Mutating an antibody Fv against a bacterial DUF5655 domain-containing protein

The Fv covers a patch of strands and loops on this bacterial DUF5655 domain-containing protein, along with one side of a helix. The surface mixes exposed tyrosine, valine and leucine side chains with glutamates and basic residues. All the complexes described here are computer models, and the binding outcomes are predicted from them rather than measured.

Target: MLLSLLSQYLEEVEAIINKLREVYVESYEEEVLAPDRINLQIRIRFLTGYLLELNEAVVVESAQLKYLSYRYHFQDKQNHLIFRYDNAPHFPNLDSFPHHKHLKNKVIATHKPSIDEVVQEVDRFITN

Starting Fv: VH: QVQLVQSGAEVKKPGASVKVSCKASGYSGTPYLVNWMRQAPGQGLEWMGWISTEDRSTTYADKFQGRVTFTLDTSISTAYMELSRLRSDDTAVYYCARGPTPPPSLKYWGQGTLVTVSS VL: DVVMTQSPLSLPVTLGQPASISCRSSQSLLYKGGLSLLHWYLQKPGQSPQLLIYLAEFRLSGVPDRFSGSGSGTDFTLKISRVEAEDVGVYYCMQDFQTPLTFGQGTKLEIK

Modelled complex:
Amino acid sequence: MLLSLLSQYLEEVEAIINKLREVYVESYEEEVLAPDRINLQIRIRFLTGYLLELNEAVVVESAQLKYLSYRYHFQDKQNHLIFRYDNAPHFPNLDSFPHHKHLKNKVIATHKPSIDEVVQEVDRFITN
Amino acid sequence: QVQLVQSGAEVKKPGASVKVSCKASGYSGTPYLVNWMRQAPGQGLEWMGWISTEDRSTTYADKFQGRVTFTLDTSISTAYMELSRLRSDDTAVYYCARGPTPPPSLKYWGQGTLVTVSS
Amino acid sequence: DVVMTQSPLSLPVTLGQPASISCRSSQSLLYKGGLSLLHWYLQKPGQSPQLLIYLAEFRLSGVPDRFSGSGSGTDFTLKISRVEAEDVGVYYCMQDFQTPLTFGQGTKLEIK
């Protein structure tokens, strides 16, 4: 049985994805590892050809969600990176370490975005 | 994983009605379209229409308009298709299918329900 | 209604050889200059249809890489690079560009 905090989080993510229009959700995988621990993998193809991948490892710790790892990846139809947020520990000199954002030709410091913030950024990119 | 489990095979006489159920299991809460198709023996797939889990709005293929009704019982995650005034050419396997979101990708299919209409 | 026309309707193939299936729509399925709303399914004997390729060219996760889709607008192709015994069944293209949703007639693939 999944803890209510985590269950509520998964419902919030599902609601965010459900608001997307003109998309094909290729996969939506929730892997429950323990009542307080999940992996989330979502793969979304936009009808314009863009791809968004959302990957998280989430645990409930001290009555709060903790994101052990995440990777939010956005690319064009030709598989060229537009942006990616992740917390892989490869850039120790950034003030935001381990959090960072990849752009086409650089990596910048960033706070971890929520899935909602990533989806909004994608929407702005596609509609502009 | 979403699984769609349909009710069992039915044998009906001409003029009767049949109601096929389609129960979804797995994580839910996302609005989607439940599509209904049928496949007569040795024939291809024919779309009958859909029902929205968001607002229960329906779209019926013209061929079935007036004979088919789609309904939902969200408390048990079950969709229903009722076809009335059955005739022998309604003999087919009936499928429910859905995607995770619009458009109706038809990624998830039920196992099918054979409805035999004998005259 | 959008008419979907498949060819061939019967496709005997030697095990390990390639196969190619054509699907043509009576109107363009291209979404605003983006992707085409055309999908490929396999119905194995005694089973429900299963989605293989979505939006003309994208293989669903878990589908073997010997399957590929191509085409845009009105003309589409499904290819199997090396046919295996488990590939036997009826292949359908389907459009969801507009209602009614329509399927091709099906292509029955058999090992000869």

Numbering runs sequentially along each chain, with no antibody scheme. At the start, heavy-chain CDR-H1 lies against the target's helix at Glu14 and Asn18, and CDR-H3 follows the target strand from Tyr24 to Glu26. Light-chain CDR-L1 covers target loop residues Glu22 and Leu47, while CDR-L2 reaches target Arg45 and Lys77. Each mutant is built on the best design so far, which I call the working design.

First is heavy-chain T30L, which per the model probably boosts affinity for the target. Thr30 in CDR-H1 hydrogen bonds to target Glu14 and touches target Asn18. Leucine gives up that bond but stays against Glu14 and reaches the ring of target Tyr28, suggesting that nonpolar contact is worth more here than the hydroxyl. T30L is carried forward.

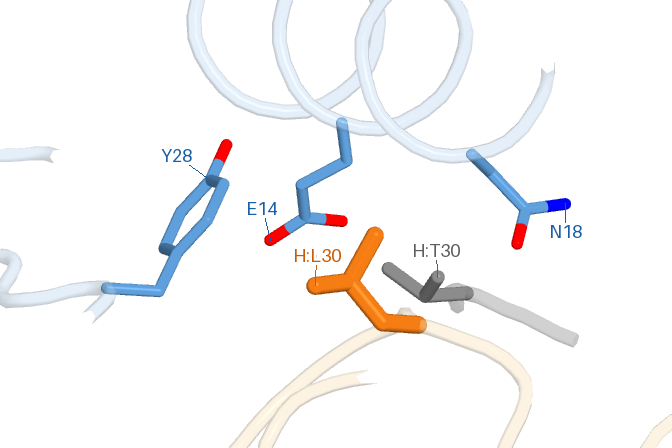
Heavy-chain T30L, with the old side chain in gray, the new one in orange, and target Glu14, Asn18 and Tyr28 in blue. In every panel, a dashed line is a polar contact in that particular model; the text goes by what most predictions agree on, which may be fewer bonds.

With light-chain G34L installed, the Fv is expected to be a superior binder. The glycine in CDR-L1 only grazes target Leu47, whereas leucine rests against both Leu47 and Thr48. Neighboring light-chain Leu35 loses its backbone hydrogen bond with Leu47, and the backbone of heavy-chain Gly29 gains one to target Glu14. Covering the exposed loop probably outweighs the lost bond, and G34L joins the working design.

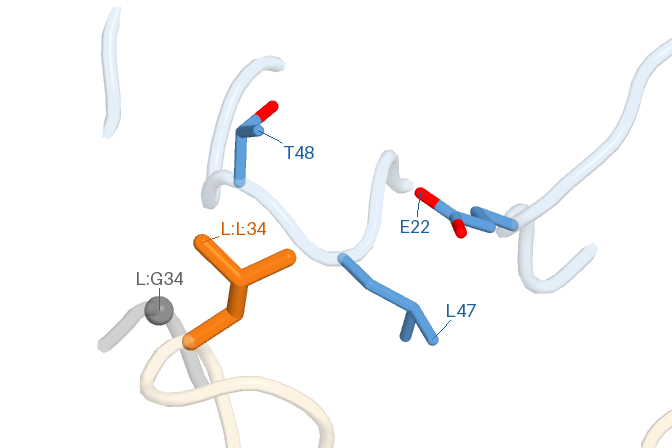
Light-chain G34L beside target Glu22, Leu47 and Thr48.

Heavy-chain Y108F + light-chain L34I, set against the working design, is predicted to bind more weakly. Tyr108 in CDR-H3 brushes target Ser27, Tyr28 and Glu29, and phenylalanine keeps no lasting contact there. Isoleucine, which branches closer to the backbone than leucine, retains target Thr48 but loses Leu47. Either loss could be responsible, and neither mutation is kept.

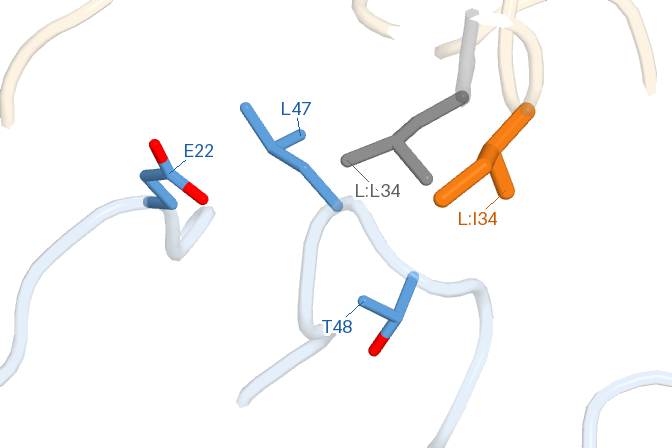
Light-chain L34I with target Glu22, Leu47 and Thr48.

According to the model, light-chain F58W probably lowers affinity a great deal. Both rings at this CDR-L2 position lie against target Arg45 and Lys77. With tryptophan, however, adjacent light-chain Glu57 loses its salt bridge to Lys77, and the heavy-chain Gly29 bond to target Glu14 also goes. The larger ring may disturb the charge pair next door, so Phe58 stays.

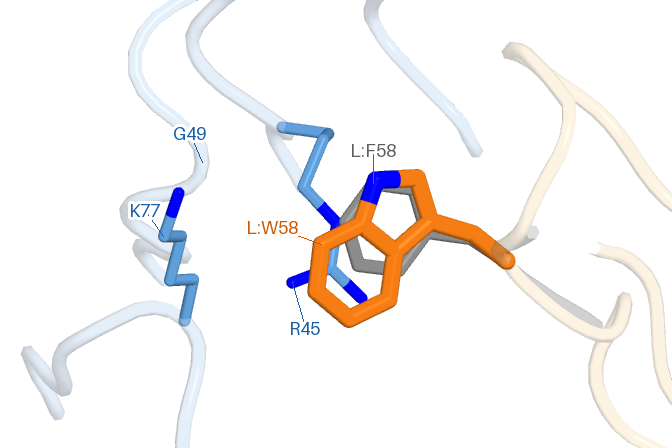
Light-chain F58W near target Arg45, Gly49 and Lys77.

Light-chain Y31E is expected to make an inferior binder. Tyr31 in CDR-L1 spans target Glu22 and Leu47 and hydrogen bonds to Glu22. Glutamate keeps only the Leu47 contact, although light-chain Lys32 now leans on Glu22. Removing the ring and placing one acid near another plausibly explains the drop, and the tyrosine is retained.

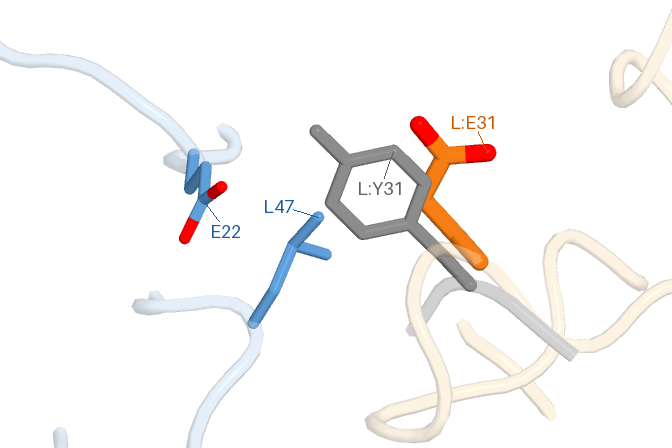
Light-chain Y31E with target Glu22 and Leu47.

Now heavy-chain P31K + P102N versus the working design: they are predicted to bind about the same. Lysine keeps the contact that Pro31 in CDR-H1 makes with target Asn18 and adds a hydrogen bond from its backbone. At position 102 in CDR-H3, neither residue engages the target consistently. The extra bond brings no evident gain for the pair, and both prolines remain.

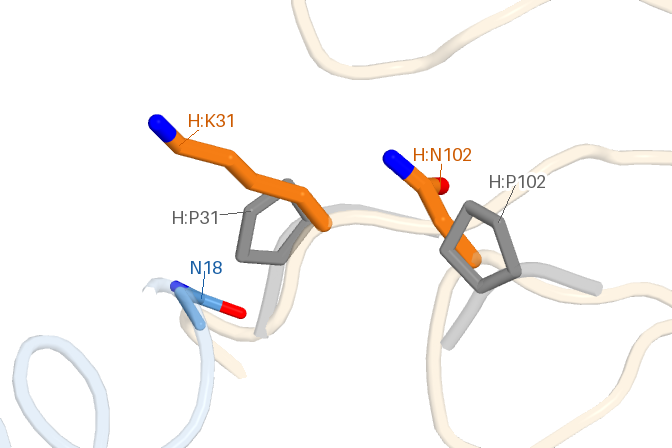
Heavy-chain P31K + P102N, shown with target Asn18.

Per the model, light-chain Y54F probably cuts affinity sharply. This framework tyrosine nestles among target Tyr24, Glu26 and Arg45, hydrogen bonding to the latter two. Phenylalanine touches the same residues but cannot make those bonds, and light-chain Leu60 also loses contact with Glu26. Since only a hydroxyl is removed, its link to the charged pair looks important. Tyr54 stays.

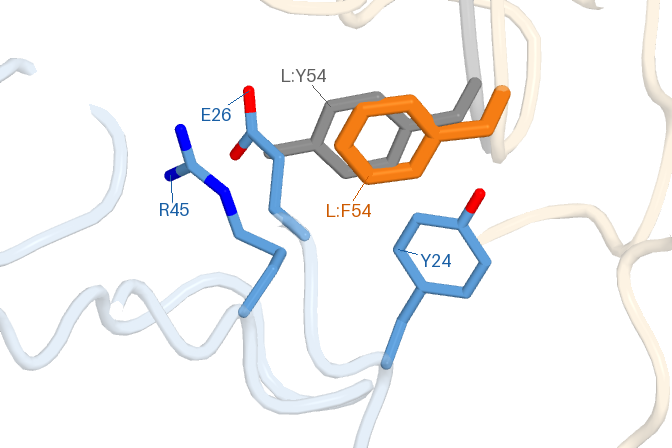
Light-chain Y54F among target Tyr24, Glu26 and Arg45.

With light-chain S61M in place, the Fv is expected to be a roughly equivalent binder. Ser61 in CDR-L2 hydrogen bonds through its side chain to target Glu26 and Arg43. Methionine trades these bonds for contact along Arg43, while the backbone bond to Glu26 survives. The exchange appears about even and is not carried forward.

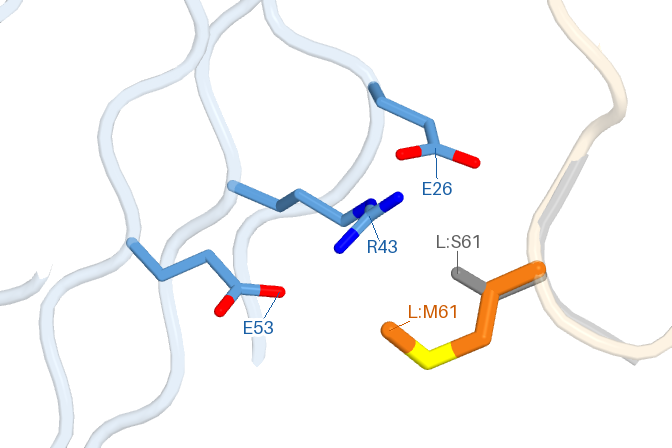
Light-chain S61M near target Glu26, Arg43 and Glu53.

The heavy-chain S28N + Y108A mutant is computed to bind more weakly than the working design. Position 28 in CDR-H1 only skims target Glu14 and Glu30, with asparagine also grazing Tyr28. Alanine removes the faint contacts of Tyr108 with the target strand, and heavy-chain Thr101 comes away from target Val25. Both mutants lacking Tyr108 fare worse, which casts suspicion on that loss, but neither isolates it. The pair is dropped.

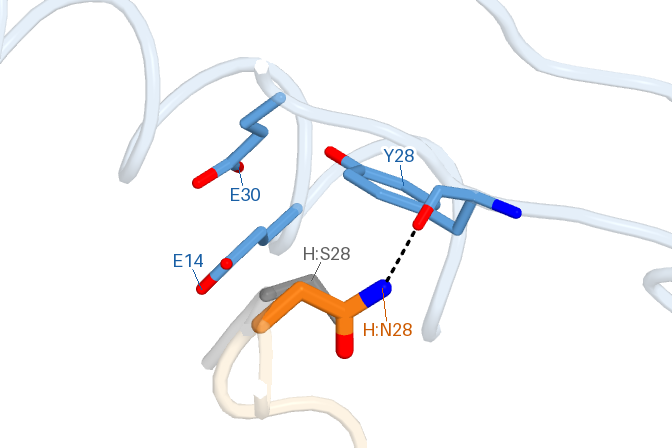
Heavy-chain S28N with target Glu14, Tyr28 and Glu30.

The model suggests that light-chain R59G leaves affinity about where it is. Arg59 in CDR-L2 makes only glancing contact with target Glu26, and glycine makes none that persists. The arginine seems to contribute little despite the nearby acid, and the working design is unchanged.

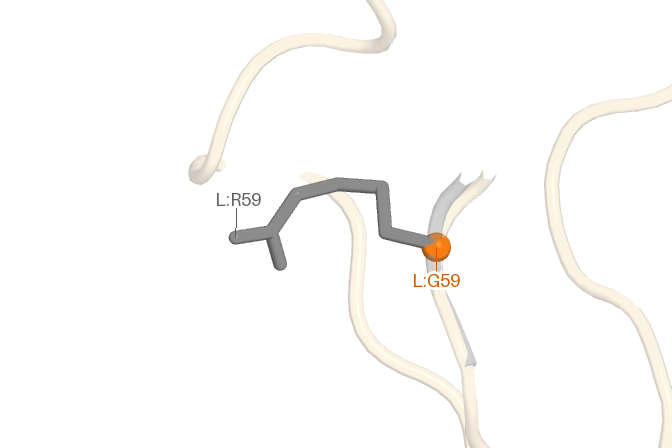
Light-chain R59G, with no target residue close enough to be drawn.

With light-chain L55W installed, the expected result is a much inferior binder. Leu55 in CDR-L2 fits against target Tyr24 and Leu47, and tryptophan spreads further onto Val23, Arg45 and Phe46. New contacts appear elsewhere too, but light-chain Tyr31 no longer rests on target Glu22, light-chain Leu34 leaves target Thr48, and heavy-chain Gly29 loses its bond to target Glu14. The bulky ring probably shifts the whole fit, so Leu55 is retained.

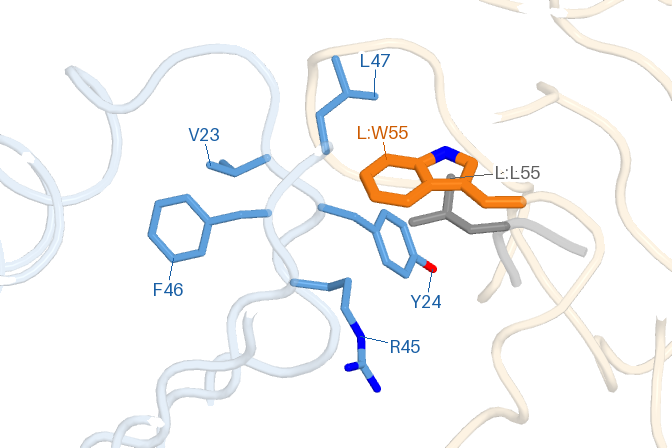
Light-chain L55W with target Val23, Tyr24, Arg45, Phe46 and Leu47.

As for light-chain Y54E versus the working design, the mutant is predicted to bind far more weakly. Glutamate removes the ring and hydroxyl that engage target Tyr24, Glu26 and Arg45. The complex cannot be modelled reliably, so there are no new contacts to interpret, though repulsion from Glu26 is one possibility. Tyr54 again stays.

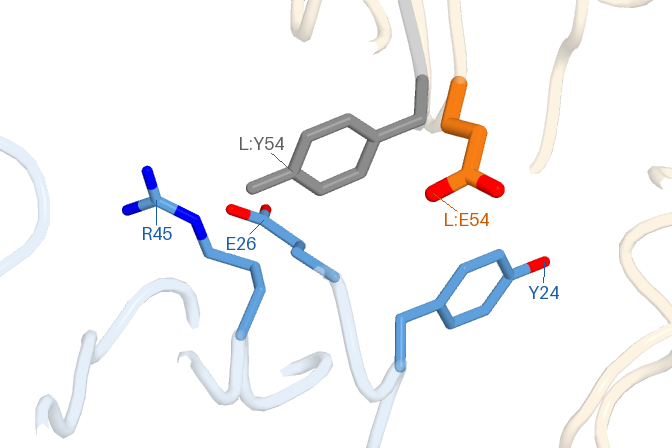
Light-chain Y54E, shown with target Tyr24, Glu26 and Arg45.

Per the model, heavy-chain S105I probably raises affinity. Ser105 in CDR-H3 touches target Tyr24 and hydrogen bonds to it. Isoleucine keeps the contact without the bond, and light-chain Leu37 now meets Tyr24 as well, although heavy-chain Gly29 loses its bond to target Glu14. A more hydrophobic surround likely suits the aromatic ring. S105I is carried forward.

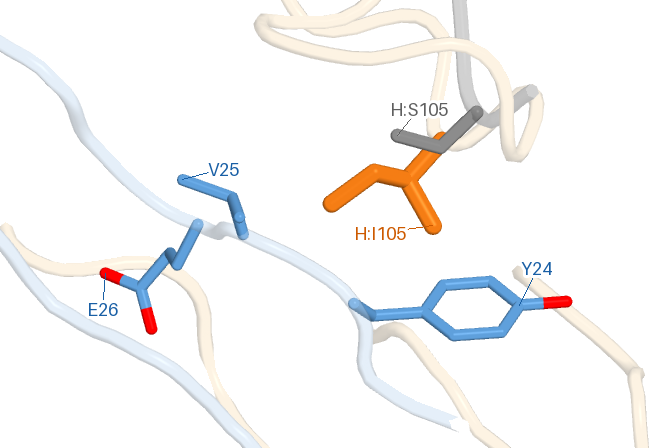
Heavy-chain S105I beside target Tyr24, Val25 and Glu26.

Heavy-chain T101G + P103R is expected to give a superior binder. In CDR-H3, arginine preserves the proline's contact with target Tyr24 and adds a hydrogen bond to the backbone of target Val23. Glycine gives up most of the threonine's contact with target Val25, but heavy-chain Leu30 now reaches target Val25 and Ile17, and the heavy-chain Gly29 bond returns. The gain could come from the new bond, the freed space or both, and the two mutations enter the working design together.

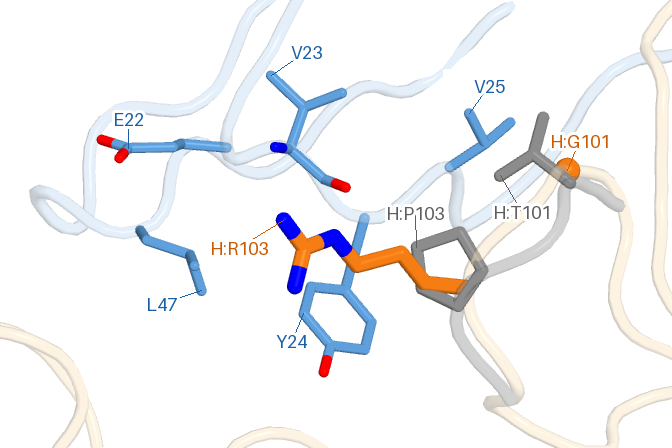
Heavy-chain T101G + P103R with target Glu22, Val23, Tyr24, Val25 and Leu47.

Compared with that working design, light-chain L35P is predicted to bind far more weakly. Proline keeps the leucine's contact with target Leu47 and adds Thr48. Elsewhere, light-chain Phe58 gains target Gly49, and light-chain Asp96 no longer rests against target Tyr24. These changes hardly explain so large a drop, though proline may strain the CDR-L1 backbone. Leu35 stays.

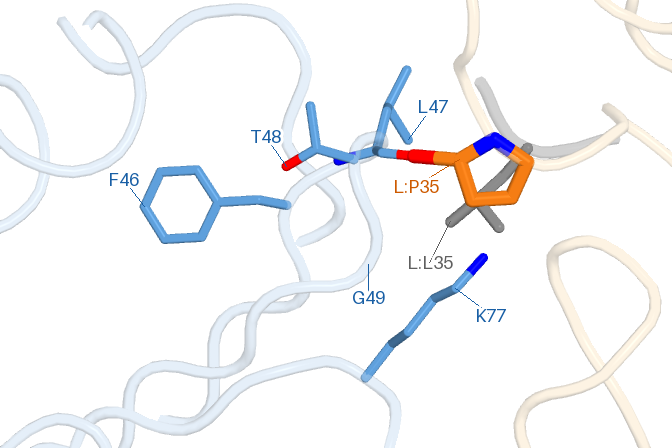
Light-chain L35P near target Phe46, Leu47, Thr48, Gly49 and Lys77.

In the model, heavy-chain G29S + P100M probably lowers affinity severely. Serine touches target Glu14 and Tyr28 but lacks the glycine's backbone bond to Glu14. Pro100 lies along target Val25, Glu26 and Ser27, whereas methionine contacts Val25 and Tyr28. Hydrogen bonds from heavy-chain Tyr108 to target Glu29 and from light-chain Ser61 to target Arg43 also vanish, as does the packing of light-chain Asp96 against target Tyr24. Either larger side chain might unseat the loops, and neither is kept.

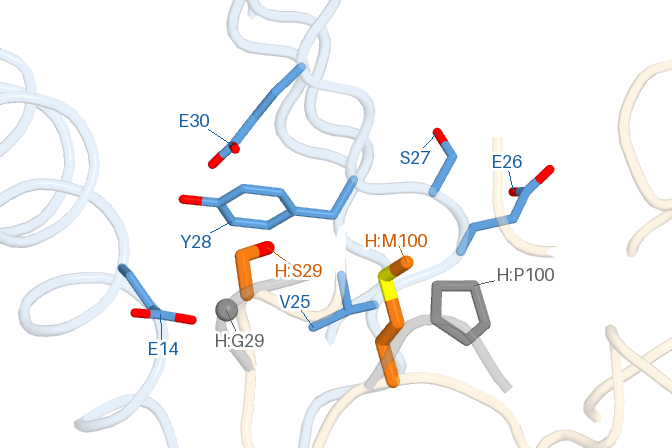
Heavy-chain G29S + P100M with target Glu14, Val25, Glu26, Ser27, Tyr28 and Glu30.

The best design of the series carries heavy-chain T30L + T101G + P103R + S105I and light-chain G34L. It is predicted to bind far better than the start, and its interface is modelled with confidence.

Final Fv: VH: QVQLVQSGAEVKKPGASVKVSCKASGYSGLPYLVNWMRQAPGQGLEWMGWISTEDRSTTYADKFQGRVTFTLDTSISTAYMELSRLRSDDTAVYYCARGPGPRPILKYWGQGTLVTVSS VL: DVVMTQSPLSLPVTLGQPASISCRSSQSLLYKGLLSLLHWYLQKPGQSPQLLIYLAEFRLSGVPDRFSGSGSGTDFTLKISRVEAEDVGVYYCMQDFQTPLTFGQGTKLEIK

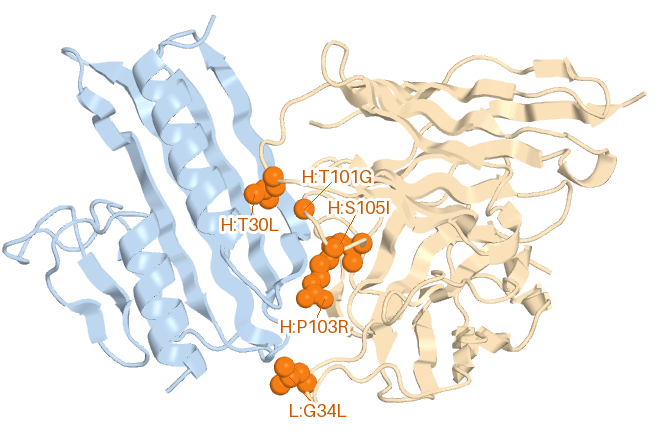
The whole final complex, with the target in pale blue, the binder in pale orange and side chains that differ from the start as orange spheres.

For this target, the predictions favor aliphatic side chains over the exposed nonpolar patches: heavy-chain Leu30 between helix and strand, heavy-chain Ile105 and light-chain Leu55 at target Tyr24, and light-chain Leu34 and Leu35 at target Leu47. They also favor heavy-chain Gly101 and Arg103 as a pair, with the arginine bonding to the target backbone.

At the charged patches, they prefer specific polar partners. The clearest is light-chain Tyr54, whose hydroxyl links target Glu26 and Arg45. Light-chain Tyr31 suits target Glu22, and light-chain Phe58 leaves the neighboring salt bridge to target Lys77 intact. Light-chain positions 59 and 61 tolerate the substitutions tried.

The predictions argue against tryptophan at light-chain 55 or 58, glutamate at light-chain 31 or 54, phenylalanine at light-chain 54 and proline at light-chain 35. Heavy-chain Gly29, Pro100 and Tyr108 also look safest left alone, although that evidence comes only from paired mutations.